Student: The target is a bacterial cupin domain-containing protein, and the binder is a 69-residue minibinder.

Target sequence: MQIRRASTDIVTAEYGGDFRRIYPWAGVATPPWGSALMTIAPGASSSRHNHDEEETFIILAGEGVMNVDDEAQEVKRGDVIYLPRFSHHHLQNTSLTTALEFLTIWWGAPEAA

Starting design: GRRRILRMIAQLKRAHIREAQRMILAFGRQLGADGDDSKGQQVALEFRDEMYAVYQEYNRKINYLKSLL

In silico complex, binder last:
Amino acid sequence: MQIRRASTDIVTAEYGGDFRRIYPWAGVATPPWGSALMTIAPGASSSRHNHDEEETFIILAGEGVMNVDDEAQEVKRGDVIYLPRFSHHHLQNTSLTTALEFLTIWWGAPEAA
Amino acid sequence: GRRRILRMIAQLKRAHIREAQRMILAFGRQLGADGDDSKGQQVALEFRDEMYAVYQEYNRKINYLKSLL
Repeated sequence: MQIRRASTDIVTAEYGGDFRRIYPWAGVATPPWGSALMTIAPGASSSRHNHDEEETFIILAGEGVMNVDDEAQEVKRGDVIYLPRFSHHHLQNTSLTTALEFLTIWWGAPEAA
Repeated sequence: GRRRILRMIAQLKRAHIREAQRMILAFGRQLGADGDDSKGQQVALEFRDEMYAVYQEYNRKINYLKSLL
């Protein structure tokens, strides 16, 4: 059993929020998907970007506005958001008091050797 | 033969992705039905562990087929 505890794990300031990468994970065989937990502070937004991986956000806590290309939709806990390859996206935390938390999972990078 | 084994491996990789996608949608429905977000990261990590276990099962099957090449 290998455990990464939230209280002592490495969190980096990436993509406009607190980013806790789970896969790839050194010393653990890498599945064909990557994953991270992400937290966006009250009033903040994730960085707008695109990439060649398809990605899925699963909202764990809080609420916000998901922006994908020319579309914007309110999202909340339990919502699953599919992000096509090369879509331009960012997630806004519309709360001034509560963090927005989500799990992200991505696929499709041919290089994930 | 060899060509059939390669096709079976490709089918398992696609099946893995489809199963992972089904698990993600089911997890989202569970979160939406449960209004208590106090354990959000804990249940996400448990779900992640389930996702990894499914990968391990597919990987074991794929590695067996690769051993026949």

How does the binder sit?

Tutor: The structures and binding effects here are all computed, and only experiments could confirm them. Two binder helices lie against the target's strands and loops. On the first, Ile24 and Phe27 cover a nonpolar patch that includes target Ile58, Leu60 and Val80. On the second, Tyr52 and Tyr55 meet the target loop from Val28 to Pro32. Around the turn between the helices, the binder's backbone hydrogen-bonds to target Arg77.

Student: Taking that as the working design, what does Leu25Ala do?

Tutor: Predicted binding is essentially unchanged, so the working design stays. Leu25, on the first helix, touches target Val80, while alanine makes no lasting contact. That touch seems dispensable.

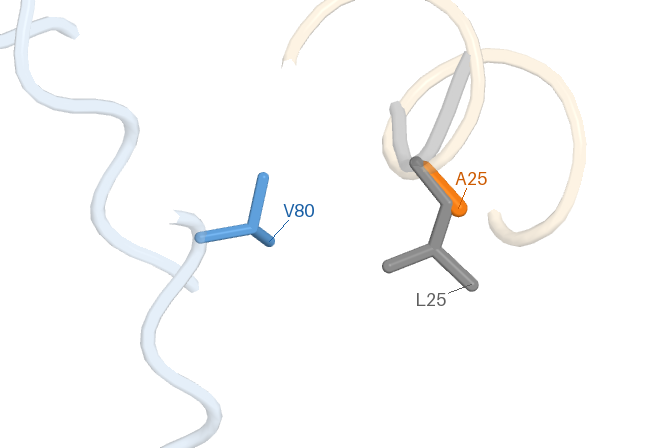
Leu25Ala beside target Val80, with the old side chain gray, the new one orange and the target's residues blue. The close-ups each come from a single predicted structure, whose polar contacts are dashed; some don't hold up in repeat predictions, and the text doesn't count them.

Student: What about Gly32Ala + Asp37Glu + Gly40Ser?

Tutor: A predicted gain, and this variant becomes the working design. In the binder's loop, Glu37 keeps aspartate's contacts with target Ala61 and Arg77 and, being longer, reaches the Gly62 backbone with a hydrogen bond. On the second helix, Ser40 hydrogen-bonds to target Arg77 and the Leu60 backbone, where glycine only grazes the surface. Position 32 remains marginal. The new bonds may help, but this variant cannot apportion the credit.

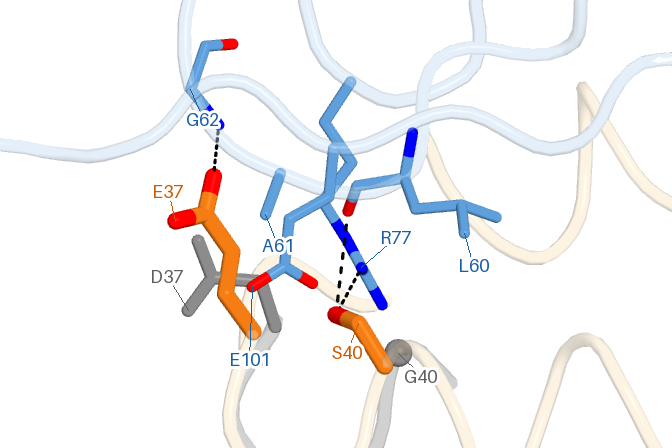
Asp37Glu + Gly40Ser near target Leu60, Ala61, Gly62 and Arg77.

Student: How does Leu25Pro + Leu31Arg + Ala32Arg fare?

Tutor: It brings a large predicted loss, with no reliable bound arrangement. Proline may disrupt the first helix. Leu31 normally rests against target Leu60, Arg77 and Gly78, so the two new arginines could also be repelled by Arg77.

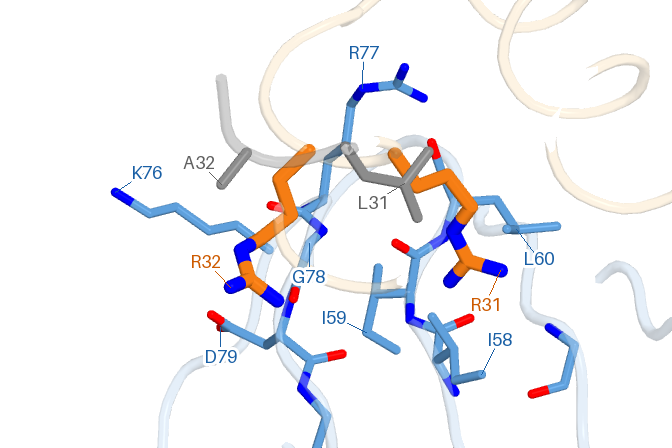
Leu31Arg + Ala32Arg laid onto the earlier design's pose, near target Leu60, Arg77 and Gly78.

Student: And Ile24Tyr + Gln41Ser + Tyr55Leu?

Tutor: The modelled interaction gets much weaker, and the binder's placement is uncertain. In the working design, Ile24 nestles among target Ile58, Val80, Ile105 and Trp107, where tyrosine may be too bulky. Gln41 touches target Leu37 and Tyr55 lies on Pro31 and Pro32, so any of the replacements could contribute.

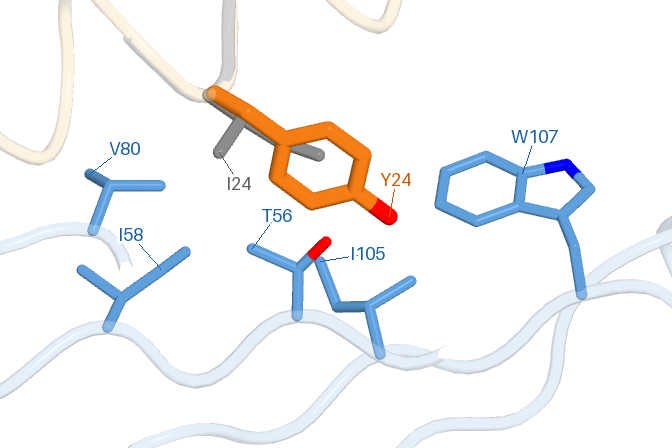
Ile24Tyr laid onto the earlier design's pose, among target Ile58, Val80, Ile105 and Trp107.

Student: What happens with Tyr55Ile alone?

Tutor: The predicted loss is large, and no dependable pose emerges. Tyr55 covers the two target prolines and hydrogen-bonds to the Thr30 backbone. Flat rings stack well on proline, whereas isoleucine, branching close to the backbone, may fit awkwardly there.

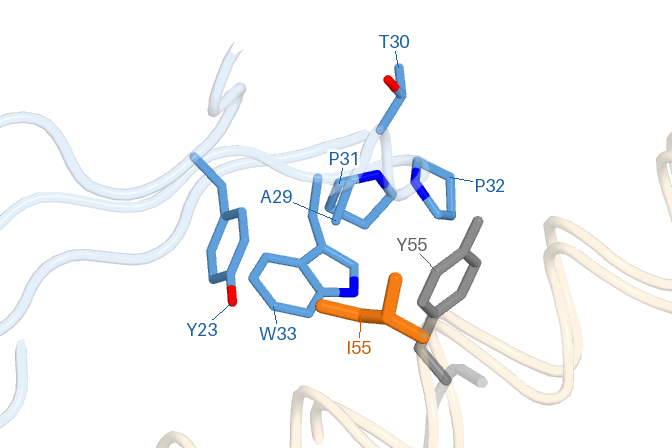
Tyr55Ile beside target Thr30, Pro31, Pro32 and Trp33.

Student: What does Leu31Gln do?

Tutor: The modelled interaction gets weaker. Glutamine keeps the backbone hydrogen bond to target Arg77 and adds another, but gives up leucine's packing against Leu60 and Gly78. Binder Ser40 also trades both its hydrogen bonds for one to target Glu101. The new polar contacts apparently do not repay those losses.

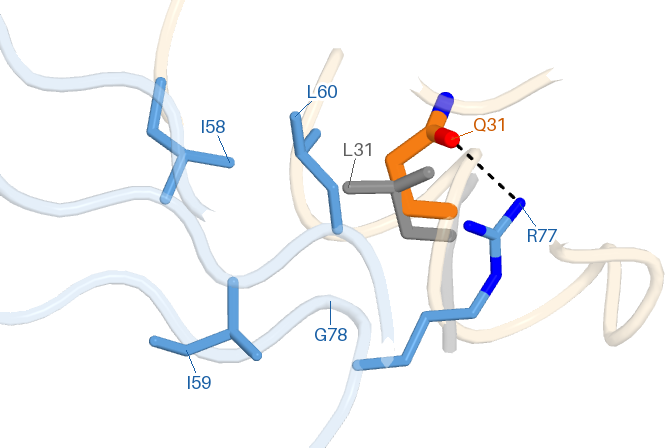
Leu31Gln with target Leu60, Arg77 and Gly78.

Student: How about Phe27Ala + Leu31Thr + Tyr52Lys?

Tutor: Predicted binding falls sharply, leaving no trustworthy pose. Phe27 and Leu31 normally share target Leu60, while Tyr52 lies against target Tyr23, Val28 and Pro31 and bonds to the Ala29 backbone. Two smaller side chains and a charged one probably strip nonpolar packing from both helices, though their separate effects are unknown.

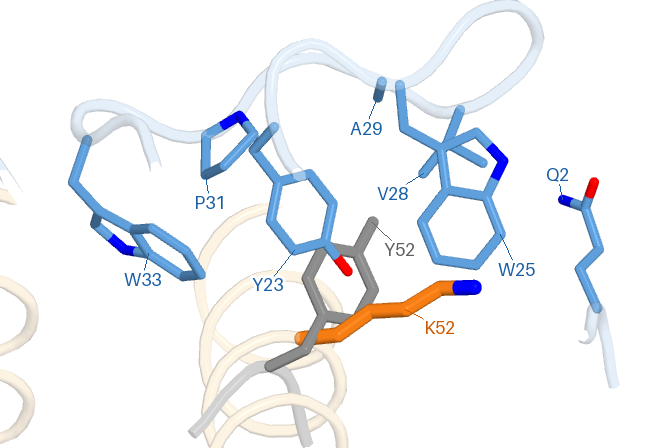
Tyr52Lys near target Tyr23, Val28, Ala29 and Pro31.

Student: And Ser40Leu + Leu45Tyr + Tyr55Leu?

Tutor: A large predicted loss, without a credible placement for the binder. The replacements remove Ser40's hydroxyl, enlarge the side chain facing target Leu37, and take the ring off the target prolines. Leu55 may share isoleucine's difficulty, but crowding at the other two sites is also plausible.

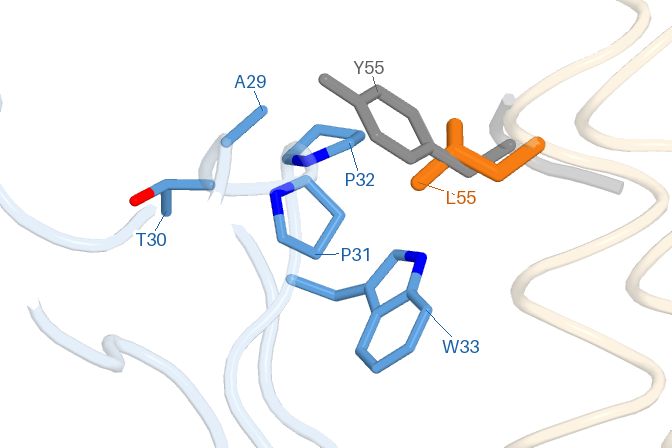
Tyr55Leu laid onto the earlier design's pose, beside target Thr30, Pro31 and Pro32.

Student: What comes of Ala53Arg?

Tutor: The modelled interaction holds steady. Neither side chain engages the target from this spot on the second helix, which probably explains the indifference. Ala53 stays.

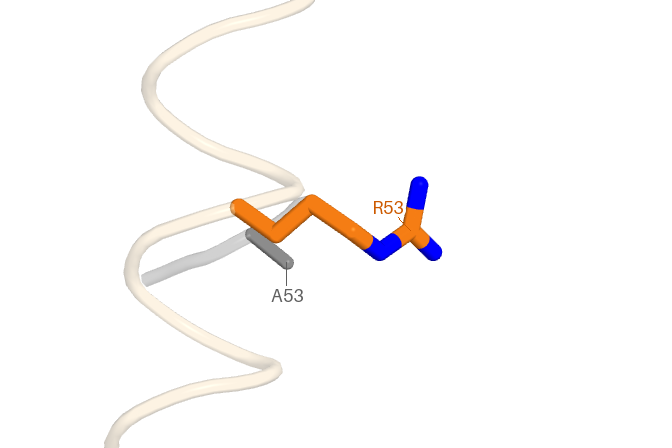
Ala53Arg, with no target residue close enough to be drawn.

Student: What about Ile17Lys?

Tutor: A large predicted gain, and Lys17 joins the working design. Ile17 touches target Trp107 in the starting design but has no persistent contact by this stage. Lysine lies against Trp107 and forms a salt bridge with target Glu54. It seems to suit both neighbors, offering a hydrocarbon stem to the ring and a positive tip to the acid. Elsewhere, binder Leu45 gains target Ile22, while binder Ile24 loses Trp107 and Tyr55 loses its hydrogen bond.

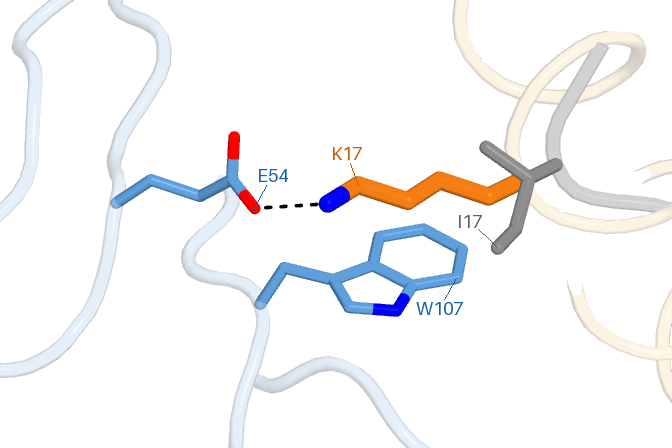
Ile17Lys with target Glu54 and Trp107.

Student: How does Arg48Leu compare?

Tutor: The modelled interaction gets stronger, so this replacement is carried forward too. From the second helix, arginine touches target Ile22 and Tyr23. Leucine keeps Ile22 and settles against Trp33, Ser35, Leu103 and Ile105. This mostly nonpolar surface likely accommodates a compact hydrophobic group better than a charge, which is costly to bury. Binder Tyr55 also recovers its bond to target Thr30.

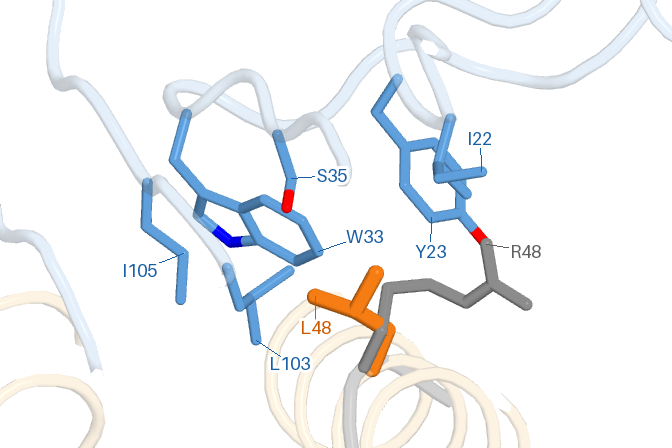
Arg48Leu among target Ile22, Tyr23, Trp33, Ser35, Leu103 and Ile105.

Student: What happens with Ala32Lys + Tyr52Leu + Tyr55Ser?

Tutor: There is no clear predicted gain or loss, and the working design stays. Lys32 forms a salt bridge with target Asp79. Leu52 still touches target Tyr23 and Pro31 but lacks tyrosine's hydrogen bond, and Ser55 leaves the prolines to bond with target Trp33. Binder Asp49 also gains a bond to Tyr23. New contacts may offset lost ones, so in this company a ring at 55 is not essential.

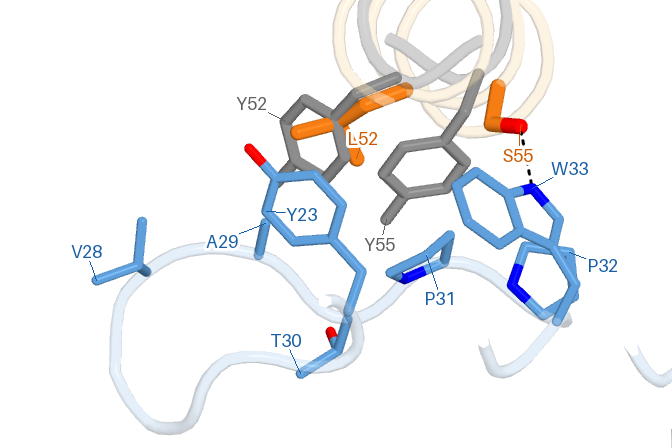
Tyr52Leu + Tyr55Ser near target Tyr23, Pro31, Pro32 and Trp33.

Student: And Ser40Gly + Gln42Glu + Tyr55Phe?

Tutor: Predicted binding is about level, so none is adopted. Glycine loses serine's hydrogen bonds, and position 42 has no stable contact either way. Phe55 cannot bond to target Thr30 but still covers the prolines. New contacts from binder Gln41 to target Thr39 and binder Ala44 to target Leu103 may compensate.

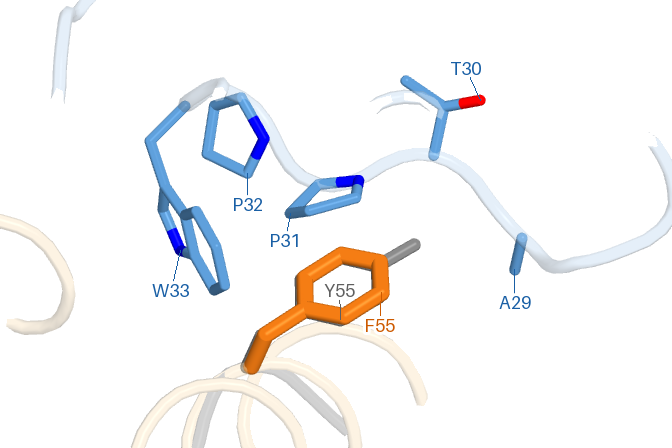
Tyr55Phe beside target Ala29, Thr30, Pro31 and Pro32.

Student: What does Phe27Tyr + Leu31Tyr + Met51Leu give?

Tutor: A predicted loss. Tyr27 keeps target Ile58 but loses Leu60. Tyr31 gains a hydrogen bond to the Leu60 backbone, while binder Glu37 and Ser40 lose their bonds in that area, with Ser40 turning to target Glu101. Leu51 keeps target Trp33 and adds Ile105. The tyrosines may disturb the fit near the binder's turn, though no replacement is isolated here.

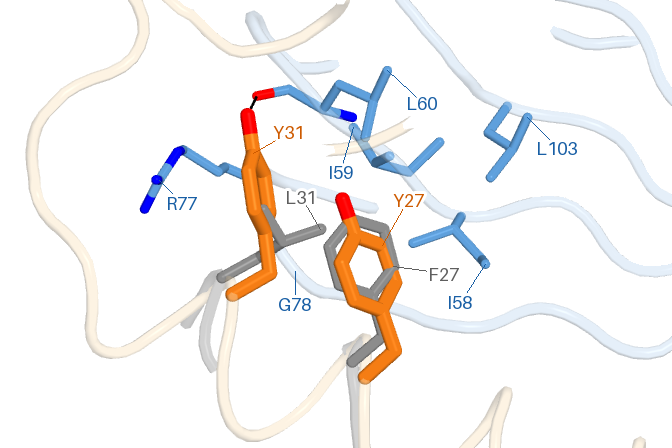
Phe27Tyr + Leu31Tyr near target Ile58, Leu60 and Arg77.

Student: What about Ser40Gly by itself?

Tutor: The modelled interaction hardly moves, and serine stays. Its bonds to target Leu60 and Arg77 vanish, while binder Gln41 and Ala44 again pick up contacts. Serine thus looks dispensable here, a caution against crediting it alone for the gain it shares with Ala32 and Glu37.

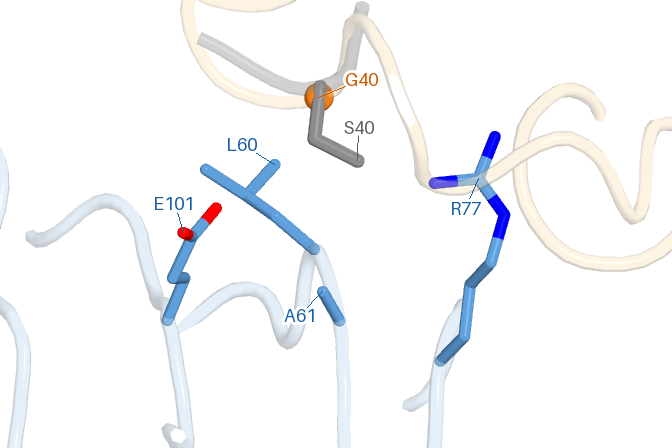
Ser40Gly with target Leu60, Ala61, Arg77 and Glu101.

Student: How does Phe27Met fare?

Tutor: It is neutral for predicted binding, so Phe27 remains. Methionine keeps target Ile58 but not Leu60, and the contact with target Ile105 passes from binder Leu48 to Met51. A flexible nonpolar chain seems an adequate substitute for this ring.

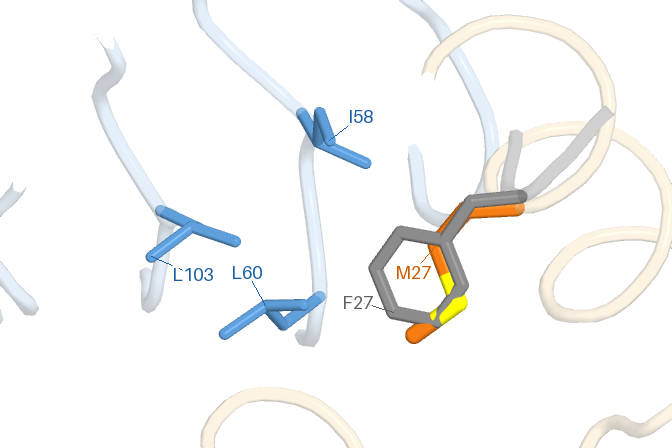
Phe27Met beside target Ile58, Leu60 and Leu103.

Student: And His16Phe?

Tutor: No appreciable change is predicted, and His16 is kept. On the first helix, histidine touches target Pro32, and phenylalanine adds Trp33 and Trp107. However, binder Leu48 loses Trp33 and Tyr55 loses target Thr30, among other shifts. The packing appears to be redistributed without net benefit.

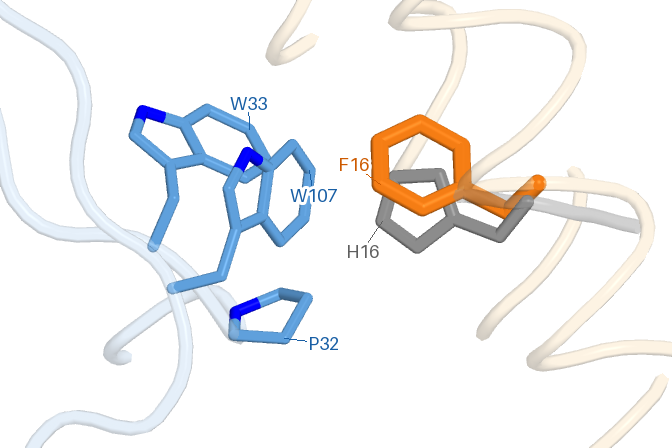
His16Phe with target Pro32, Trp33 and Trp107.

Student: What does Tyr55Phe do on its own?

Tutor: The modelled interaction is about as strong as before, so tyrosine stays. Phenylalanine lies along target Ala29 through Pro32 without the hydrogen bond to Thr30. Set beside Tyr55Ile, this suggests that shape matters more here than the hydroxyl.

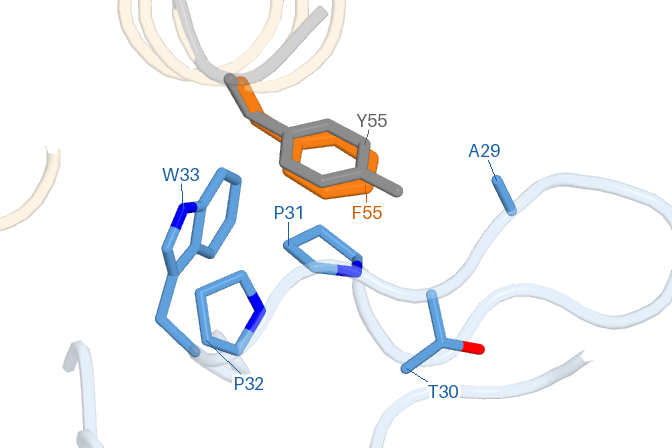
Tyr55Phe alongside target Ala29 through Trp33.

Student: Which design comes out best overall?

Tutor: The one carrying Ile17Lys + Gly32Ala + Asp37Glu + Gly40Ser + Arg48Leu. It shows a large predicted gain over the start, with a confidently modelled interface.

Its sequence: GRRRILRMIAQLKRAHKREAQRMILAFGRQLAADGDESKSQQVALEFLDEMYAVYQEYNRKINYLKSLL

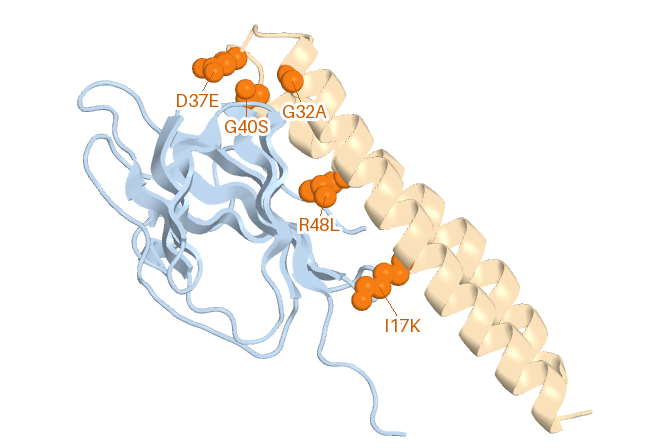
The whole final complex, with the target pale blue, the binder pale orange and the side chains that differ from the start as orange spheres.

Student: So what does this target want from a binder?

Tutor: The predictions favor a nonpolar center with well-placed polar contacts around it. The clearest preferences are lysine at binder position 17, reaching target Glu54 beside Trp107, and leucine at 48, against the hydrophobic strands. Near target Leu60 and Arg77, they favor leucine at 31 and, as a group, Ala32, Glu37 and Ser40, although glycine serves equally at 40.

Position 27 accepts either phenylalanine or methionine. At 55, tyrosine or phenylalanine suits the target prolines, and serine is tolerated alongside other replacements. Binder Ile24 and Tyr52 also contribute broad nonpolar contacts, though neither is varied alone.

The predictions argue against isoleucine at 55, glutamine at 31 and arginine at 48. With less certainty, because they come in combinations, they also disfavor proline in the first helix, arginines beside target Arg77, leucine at 55, and tyrosine at 24, 27 or 31. An added contact is best judged together with the contacts it displaces.